The target is an orotate phosphoribosyltransferase from the Terrabacteria group, an enzyme of pyrimidine biosynthesis. The binding site combines helical surface with neighbouring loops, and the binder is a 120-residue nanobody.

Target sequence: METSVRLDDQAILQILKDTGAIRHGHFVLTSGRHSDTYVQCARVMESPRTTVDLAREAALRLPEDVRSSVDLVISPAVGGITFGFAMGYVLGVDFIFAERQAGVMTLRRSFEIPQEANVLVCEDVVTTGGSVKEVCDLVEDAGATVAGVVSIIDRKTDRKFDAPFFPLLGLEVASWTPEECELCAKGGKAESLGSRKLAK

Starting nanobody: QVQLQESGGGLVQAGGSLRLSCAASGSLSRLNRMGWYRQAPGKQRELVAHSYIDGLLYYADSVKGRFTISRDNAKNTVYLQMNSLKPEDTAVYYCNALRRIRLGGRVDYWGQGTQVTVSS

A model of the two together, with the target as the first chain:
């Protein structure tokens, strides 16, 4: 007997916190603004089991007409590869990825998008969705159809693509200028993001 | 080549139960998706339930909570347990299976159908 275990939004959020994909603290973003929240979905993908659990829930949340139509999963490299692979696994379809070559999102490694395929685009975190838009364009240029876009996190910014979007979790992250940051006003010190590892 | 054979249909009173079976024959040991569709007289064929090979399940809203799909991959067989049957469930029930055959390719198989009649 086959049974589908479900994860509600609170369970998903807890997974993201437990893995360190979402951290609370005092951070300096690349824009120079400060935030009390840091997002790094790669921390989830350290665990293949957890990644597959999230992918299974994402697949269960798809409308059945979308889920049943998917022929292929594609992700933009690098951040989307492991989640996209997990989506291919749970949907029972093949998986490929696009990657930048001289700044242009392309298919390499002899990957092909079959004509007339219904293709699911998967990403770990969507902010503006610029990379997703480029992958959607590759799909359409090959004569295929974008069945939808799936992500673990939607950062809820202006979206650059039109395809149906199915994020597991929406996350609004507040930010401030250093002058407006109450954490700095209380004597806290913001941590730099990017190439530095965070304490703990 | 894969052939699908349904069994278990029949006449039942409202509130009763039936269990449908669909066995796949042929050289294949696994099918990507198996499921059930139904068609009442004068109506379009509608999806009832899907069971995907990796354990994902789908049920139409009209049967959720009353019907249970299950799958025995070793036997290439899918079952539909139908409880709390209503006259509205009266239809020919068709087994469907999907095999994927390379990147993007797919083949669908259909059974001949089995009649389920629910008397009021």
């Amino acid at each position: 007997m086959e049974t589908s275990v479900r994860l509600d939004d609170q369970a998903i959020l807890q997974i993201l916190k437990d893995t360190g994909a979402i951290r609370h603290g005092h951070f300096v973003l690349t824009s120079g603004r400060h935030s009390d929240t840091y997002v790094q979905c790669a921390r989830v993908m350290e665990s293949p089991r957890t990644t597959v659990d999230l992918a299974r829930e994402a697949a269960l949340r798809l409308p059945e007409d979308v889920r049943s139509s998917v022929d292929l999963v594609i992700s933009p490299a690098v951040g989307g590869i492991t989640f996209g692979f997990a989506m291919g696994y749970v949907l029972g379809v093949d998986f490929i990825f696009a990657e930048r070559q001289a700044g242009v999102m392309t298919l390499r490694r002899s990957f092909e998008i079959p004509q007339e395929a219904n293709v699911l685009v998967c990403e770990d975190v969507v902010t503006t969705g610029g990379s997703v838009k480029e992958v959607c364009d590759l799909v359409e240029d090959a004569g295929a159809t974008v069945a939808g876009v799936v992500s673990i996190i939607d950062r809820k910014t202006d979206r650059k693509f039109d395809a149906p979007f199915f994020p597991l979790l929406g996350l609004e992250v507040a930010s401030w200028t250093p002058e407006e940051c109450e954490l700095c006003a209380k004597g806290g010190k913001a941590e730099s993001l990017g190439s530095r590892k965070l304490a703990k | 080549q894969v052939q699908l054979q349904e069994s278990g249909g029949g006449l039942v009173q409202a509130g009763g139960s039936l269990r449908l079976s669909c066995a796949a024959s042929g050289s294949l040991s696994r099918l990507n998706r198996m499921g059930w569709y139904r068609q009442a007289p004068g109506k379009q064929r509608e999806l009832v339930a899907h069971s995907y090979i990796d354990g994902l399940l789908y049920y139409a809203d009209s049967v959720k909570g009353r019907f249970t799909i299950s799958r025995d991959n070793a036997k290439n067989t899918v079952y539909l347990q139908m409880n709390s049957l209503k006259p509205e469930d009266t239809a020919v029930y068709y087994c469907n299976a999907l095999r994927r055959i390379r990147l993007g390719g797919r083949v669908d198989y259909w059974g001949q159908g089995t009649q389920v009649t629910v008397s009021s």

All structures and binding effects described here are computed from modelled interfaces, and none is measured. Numbering is sequential along each chain and follows no antibody scheme. Each step edits the current lead, the best design so far, and its edits are kept only if they improve on that lead.

## Step 1: positions 54 and 57

The CDR2 edits are D to W at position 54 and L to N at position 57. D54 packs on target V90, and L57 on target E2. Once both are in the sequence, predicted affinity is lower, so the starting design remains the lead.

W54 spreads over target Y89 through G92 and hydrogen-bonds to the backbone of Y89 and V90. N57 bonds to the backbone of target M1 and E2, and framework L47 reaches target E64. These added contacts do not explain the decline.

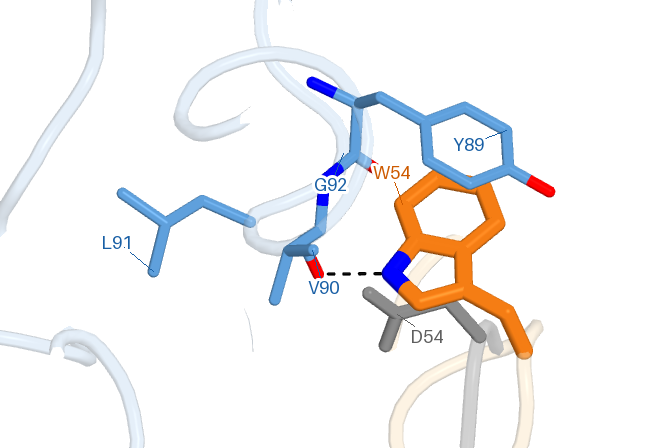
D to W at position 54 beside target Y89, V90, L91 and G92, with the old side chain gray, the new one orange and target residues blue. Only one of the repeated predictions is pictured each time, with dashes for its possible hydrogen bonds; the text follows the consensus of the predictions, so the two can differ.

## Step 2: positions 56 and 100

The edits are L to Y at position 56 (CDR2) and R to Y at position 100 (CDR3). L56 rests on target R56 and L60. R100 forms a salt bridge with target D71, hydrogen-bonds to the V70 backbone and packs on V93. In silico, the pair should lower affinity sharply.

No reliable binding pose emerges. Tyrosine cannot replace the charge pairing with D71, a plausible cause, although crowding at position 56 may contribute.

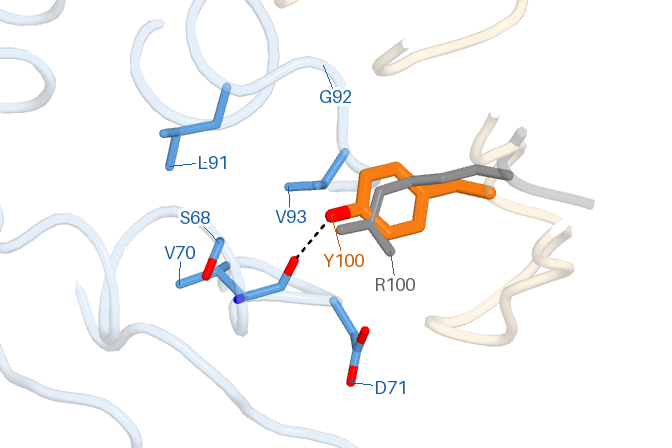
R to Y at position 100, near target V70, D71 and V93.

## Step 3: positions 51 and 52

The CDR2 edits are S to L at position 51 and Y to S at position 52. S51 has no steady target contact, while Y52 hydrogen-bonds to target E64 and packs on R67. Following these edits, the binder is predicted to bind much less tightly.

Its placement is uncertain. Serine may be too small to cover R67 as the ring does.

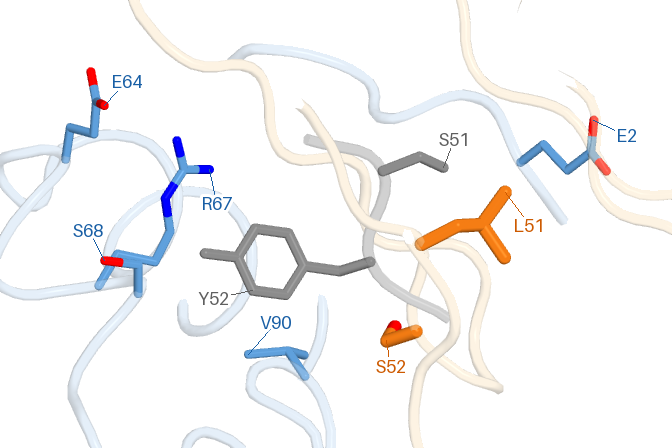
S to L at position 51 and Y to S at position 52, near target E64 and R67.

## Step 4: positions 100 and 103

The CDR3 edits are R to Y at position 100 and L to F at position 103. R100 pairs with target D71, and L103 grazes target L72, D94, E112 and P114. One would expect this variant to bind far more weakly than the current lead.

The model again finds no dependable pose. The edit shared with step 2 points to the lost arginine, without isolating it.

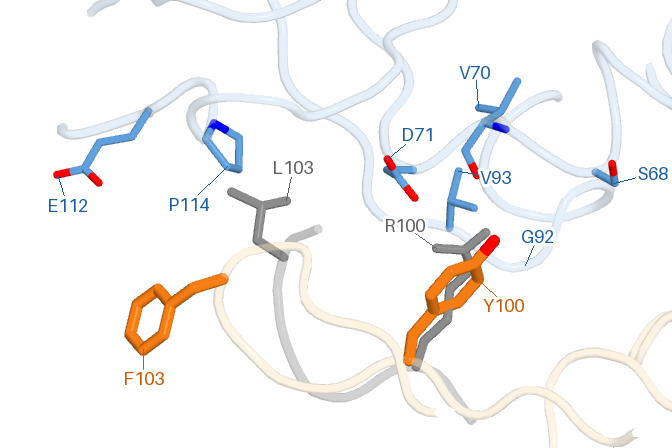
R to Y at position 100 and L to F at position 103, overlaid on the earlier pose near target D71, V93 and P114.

## Step 5: positions 52 and 57

The edits are Y to P at position 52 and L to R at position 57. Y52 contacts target E64 and R67, and L57 contacts target E2. With both in place, predicted affinity is much lower.

The binding geometry is unresolved. Proline removes the aromatic ring and may distort CDR2, outweighing any attraction between the new arginine and target E2.

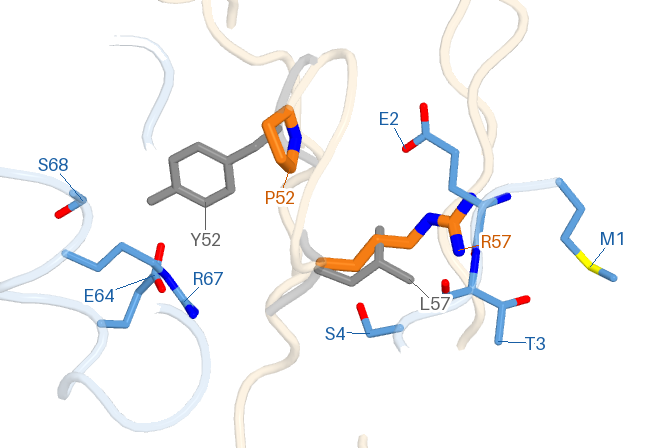
Y to P at position 52 and L to R at position 57, overlaid on the earlier pose near target E2, E64 and R67.

## Step 6: positions 58 and 100

The edits are Y to N at position 58 (CDR2) and R to L at position 100. Y58 lies against target E64, and R100 engages target V70, D71 and V93. In silico, affinity should fall steeply.

No pose is trustworthy. Leucine can pack but cannot form a salt bridge, and asparagine offers less surface than tyrosine, so either loss may matter.

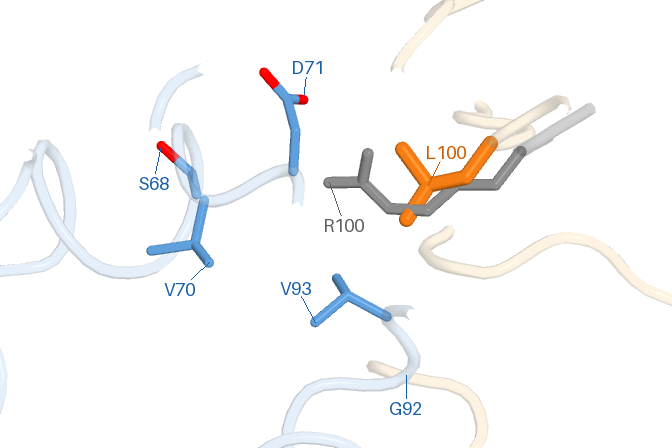
R to L at position 100, overlaid on the earlier pose near target V70, D71 and V93.

## Step 7: positions 52 and 103

The edits are Y to F at position 52 and L to N at position 103. The Y52 side chain meets target E64 and R67, while L103 skims the loops around target D94 and P114. Following these edits, modelled binding is far weaker.

The pose is doubtful even though the ring is retained. The missing hydroxyl, the more polar residue at 103, or both could be responsible.

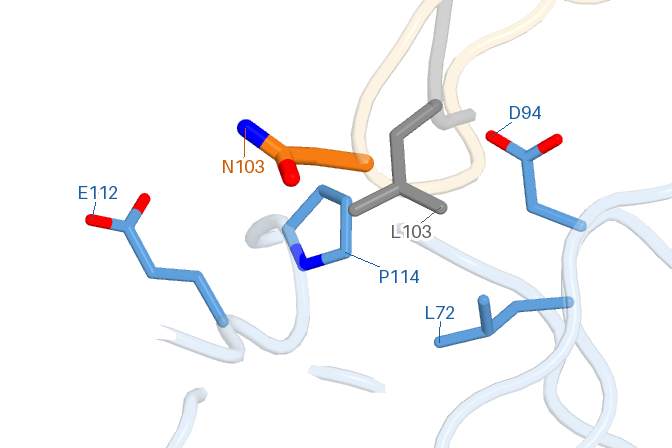
L to N at position 103, near target L72, D94, E112 and P114.

## Step 8: positions 58 and 100

The edits are Y to D at position 58 and R to N at position 100. The old residues contact target E64 and D71, respectively. One would expect much weaker binding than with the current lead.

The complex cannot be modelled with confidence. Both edits make the binder more negative opposite acidic target residues, which is probably unfavorable.

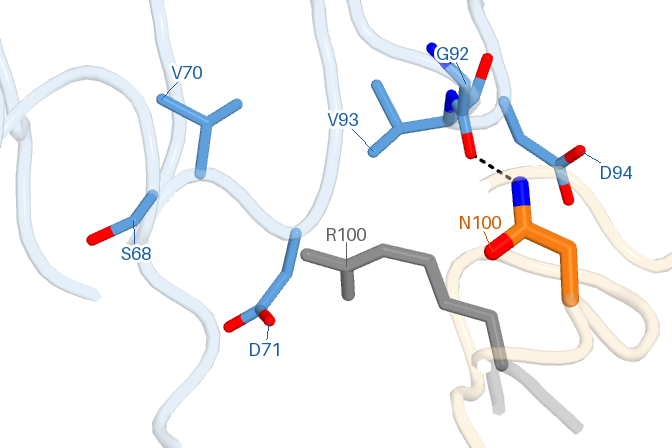
R to N at position 100, near target V70, D71 and V93.

## Step 9: positions 54 and 56

The edits are D to G at position 54 and L to V at position 56. D54 sits against target V90, and L56 against target R56 and L60. Once both are in the sequence, predicted affinity is higher, and this variant becomes the current lead.

G54 only brushes target R56, Y89 and V90, while V56 packs on target L60 and R67. Binder L47 reaches target E64, as it also did in step 1. Smaller residues may let CDR2 settle closer, and glycine spares a charge beside nonpolar V90, but the two effects cannot be separated.

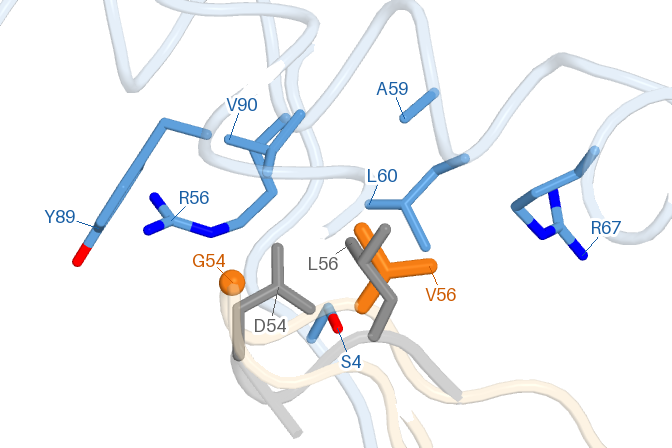
D to G at position 54 and L to V at position 56, near target L60, R67 and V90.

## Step 10: positions 32 and 54

The edits are N to R at position 32 (CDR1) and G to Y at position 54. N32 hydrogen-bonds to the backbone of target G92, and G54 lies lightly against the target near V90. In silico, the pair should reduce affinity greatly.

No convincing pose results. Both replacements are larger and may not fit, consistent with the decline when position 54 carried tryptophan.

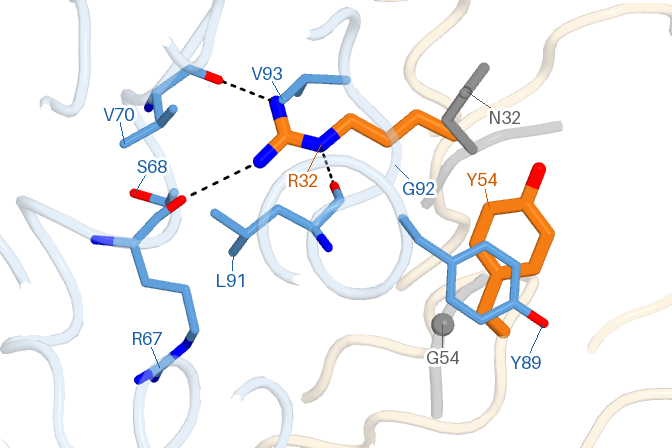
N to R at position 32 and G to Y at position 54, near target Y89, L91 and G92.

## Step 11: positions 57 and 104

The edits are L to I at position 57 and G to S at position 104 (CDR3). L57 now packs on target E2 and T3, and G104 has faint contact with target D71 and P114. Following these edits, the binder is predicted to bind more tightly, and both are carried forward.

S104 packs on target D71, P114 and A117, and binder L103 settles onto P114. I57 only grazes target M1, S4 and L60. Closer CDR3 packing is a plausible source of the gain, though neither edit is tested alone.

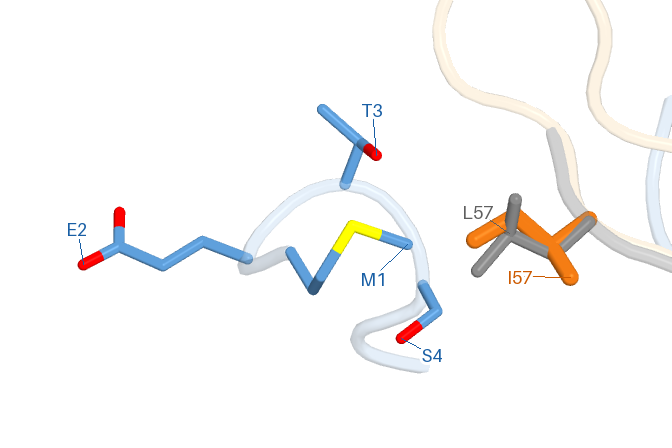
L to I at position 57, near target M1, E2, T3 and S4.

## Step 12: positions 34 and 98

The edits are M to V at position 34 (CDR1) and L to V at position 98 (CDR3). Neither old residue has a steady target contact. One would expect this variant to bind more tightly, making it the current lead.

Neither valine has a steady contact either, and S104 loses target A117. The contacts do not account for the gain, which might come from better internal support of the loops.

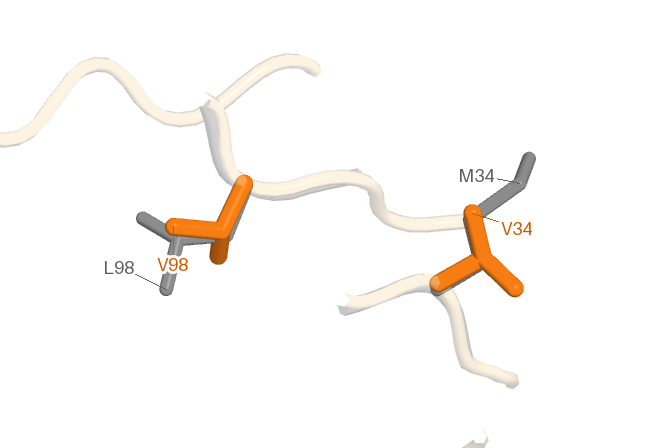
M to V at position 34 and L to V at position 98, with no target residue close enough to draw.

## Step 13: positions 33 and 52

The edits are R to I at position 33 (CDR1) and Y to G at position 52. R33 hydrogen-bonds to the backbone of target S68, and Y52 now packs on target R67 and L91. With these in the sequence, predicted affinity is far lower.

The model cannot place the binder reliably. Losing a hydrogen-bonding side chain and a ring together probably removes too much support.

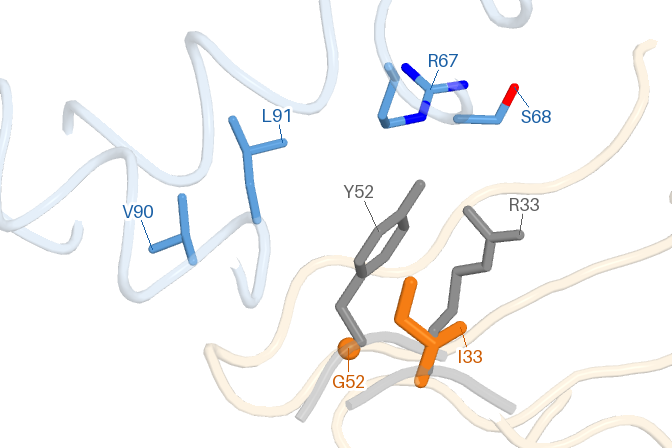
R to I at position 33 and Y to G at position 52, near target R67, S68 and L91.

## Step 14: positions 52 and 58

The edits are Y to H at position 52 and Y to R at position 58. Both tyrosines pack on target R67, with Y52 also touching L91 and Y58 touching E64. In silico, affinity should drop markedly.

The pose is uncertain. Histidine offers a smaller ring, and the new arginine may be repelled by target R67.

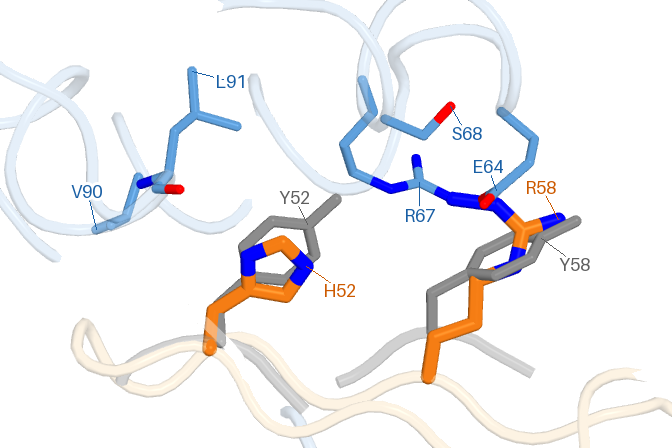
Y to H at position 52 and Y to R at position 58, near target E64, R67 and L91.

## Step 15: positions 102 and 106

The CDR3 edits are R to D at position 102 and R to G at position 106. R102 has only marginal contact with target D94, as does R106 with target S68. Following these edits, predicted binding is much weaker.

No credible pose is found. Despite their light contacts, the arginines may supply useful positive charge near target D71 and D94.

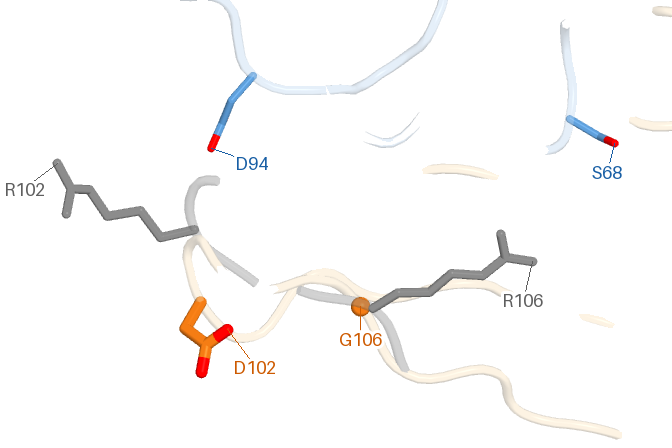
R to D at position 102 and R to G at position 106, overlaid on the earlier pose near target S68 and D94.

## Step 16: positions 32 and 58

The edits are N to E at position 32 and Y to Q at position 58. N32 bonds to the target G92 backbone, and Y58 covers target E64 and R67. One would expect this variant to bind far more weakly than the current lead.

E32 touches G92 without the hydrogen bond. Q58 keeps both contacts and adds a bond to R67, while the binder's G54 backbone bonds to target R56. These gains apparently fail to offset the lost G92 bond, the added negative charge or the missing ring.

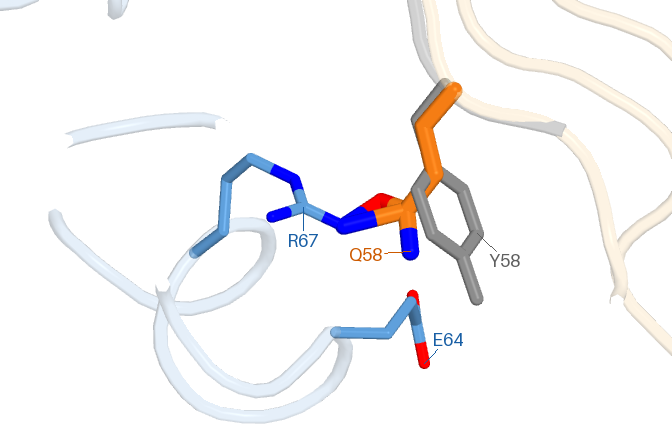
Y to Q at position 58, near target E64 and R67.

## Step 17: positions 52 and 104

The edits are Y to W at position 52 and S to L at position 104. Y52 rests on target R67 and L91, and S104 on target P114. Once both are present, predicted affinity is much lower.

W52 keeps the same partners, and L104 packs on target D71 and P114, so the contacts offer little explanation. Either larger side chain may fit less well.

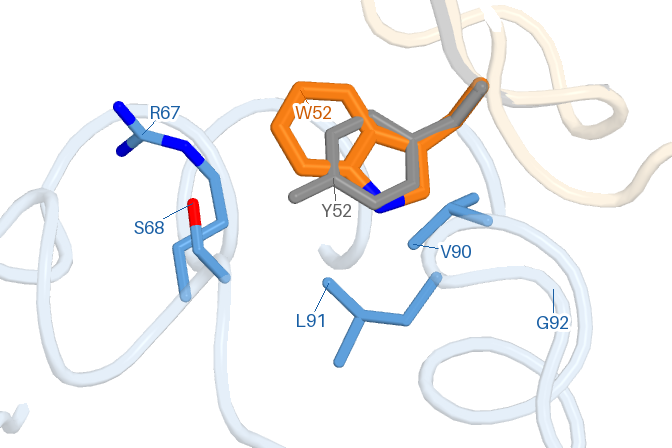
Y to W at position 52, near target R67, V90 and L91.

## The resulting design

The best design is the lead from step 12, which carries V34, G54, V56, I57, V98 and S104. Its interface is modelled with confidence, and it is predicted to bind far better than the starting nanobody.

Final nanobody: QVQLQESGGGLVQAGGSLRLSCAASGSLSRLNRVGWYRQAPGKQRELVAHSYIGGVIYYADSVKGRFTISRDNAKNTVYLQMNSLKPEDTAVYYCNAVRRIRLSGRVDYWGQGTQVTVSS

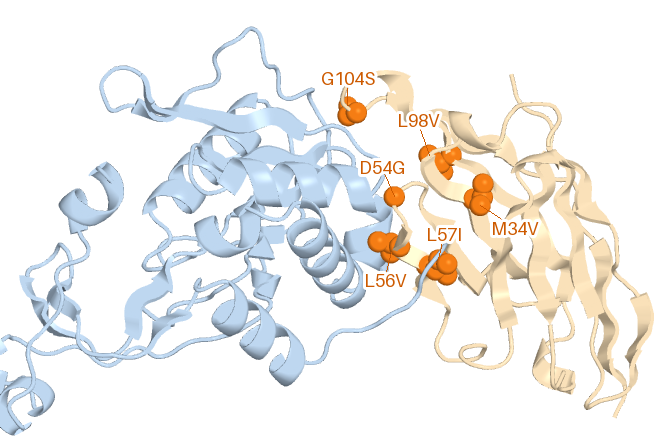
The whole final complex, with the target pale blue, the binder pale orange and side chains that differ from the start as orange spheres.

The predictions favor keeping binder R100 against target D71 and V70, and tyrosines at 52 and 58 around target R67, L91 and E64. They also favor N32 and R33, which hydrogen-bond to the target backbone at G92 and S68. Every variant replacing one of these fares far worse, though always alongside a second edit.

Around this core, the preferred residues are compact or aliphatic: glycine at 54, valine at 56 against target R56, L60 and V90, isoleucine at 57 by target E2 and T3, and serine at 104 against target P114. Binder L47 packs on target E64, L103 makes a backbone hydrogen bond to target D94, and valines at 34 and 98 may help indirectly. The predictions argue against large aromatics at 54 and 56, extra bulk at 104, and stripping positive charge from CDR3 or adding acids near the target's acidic residues.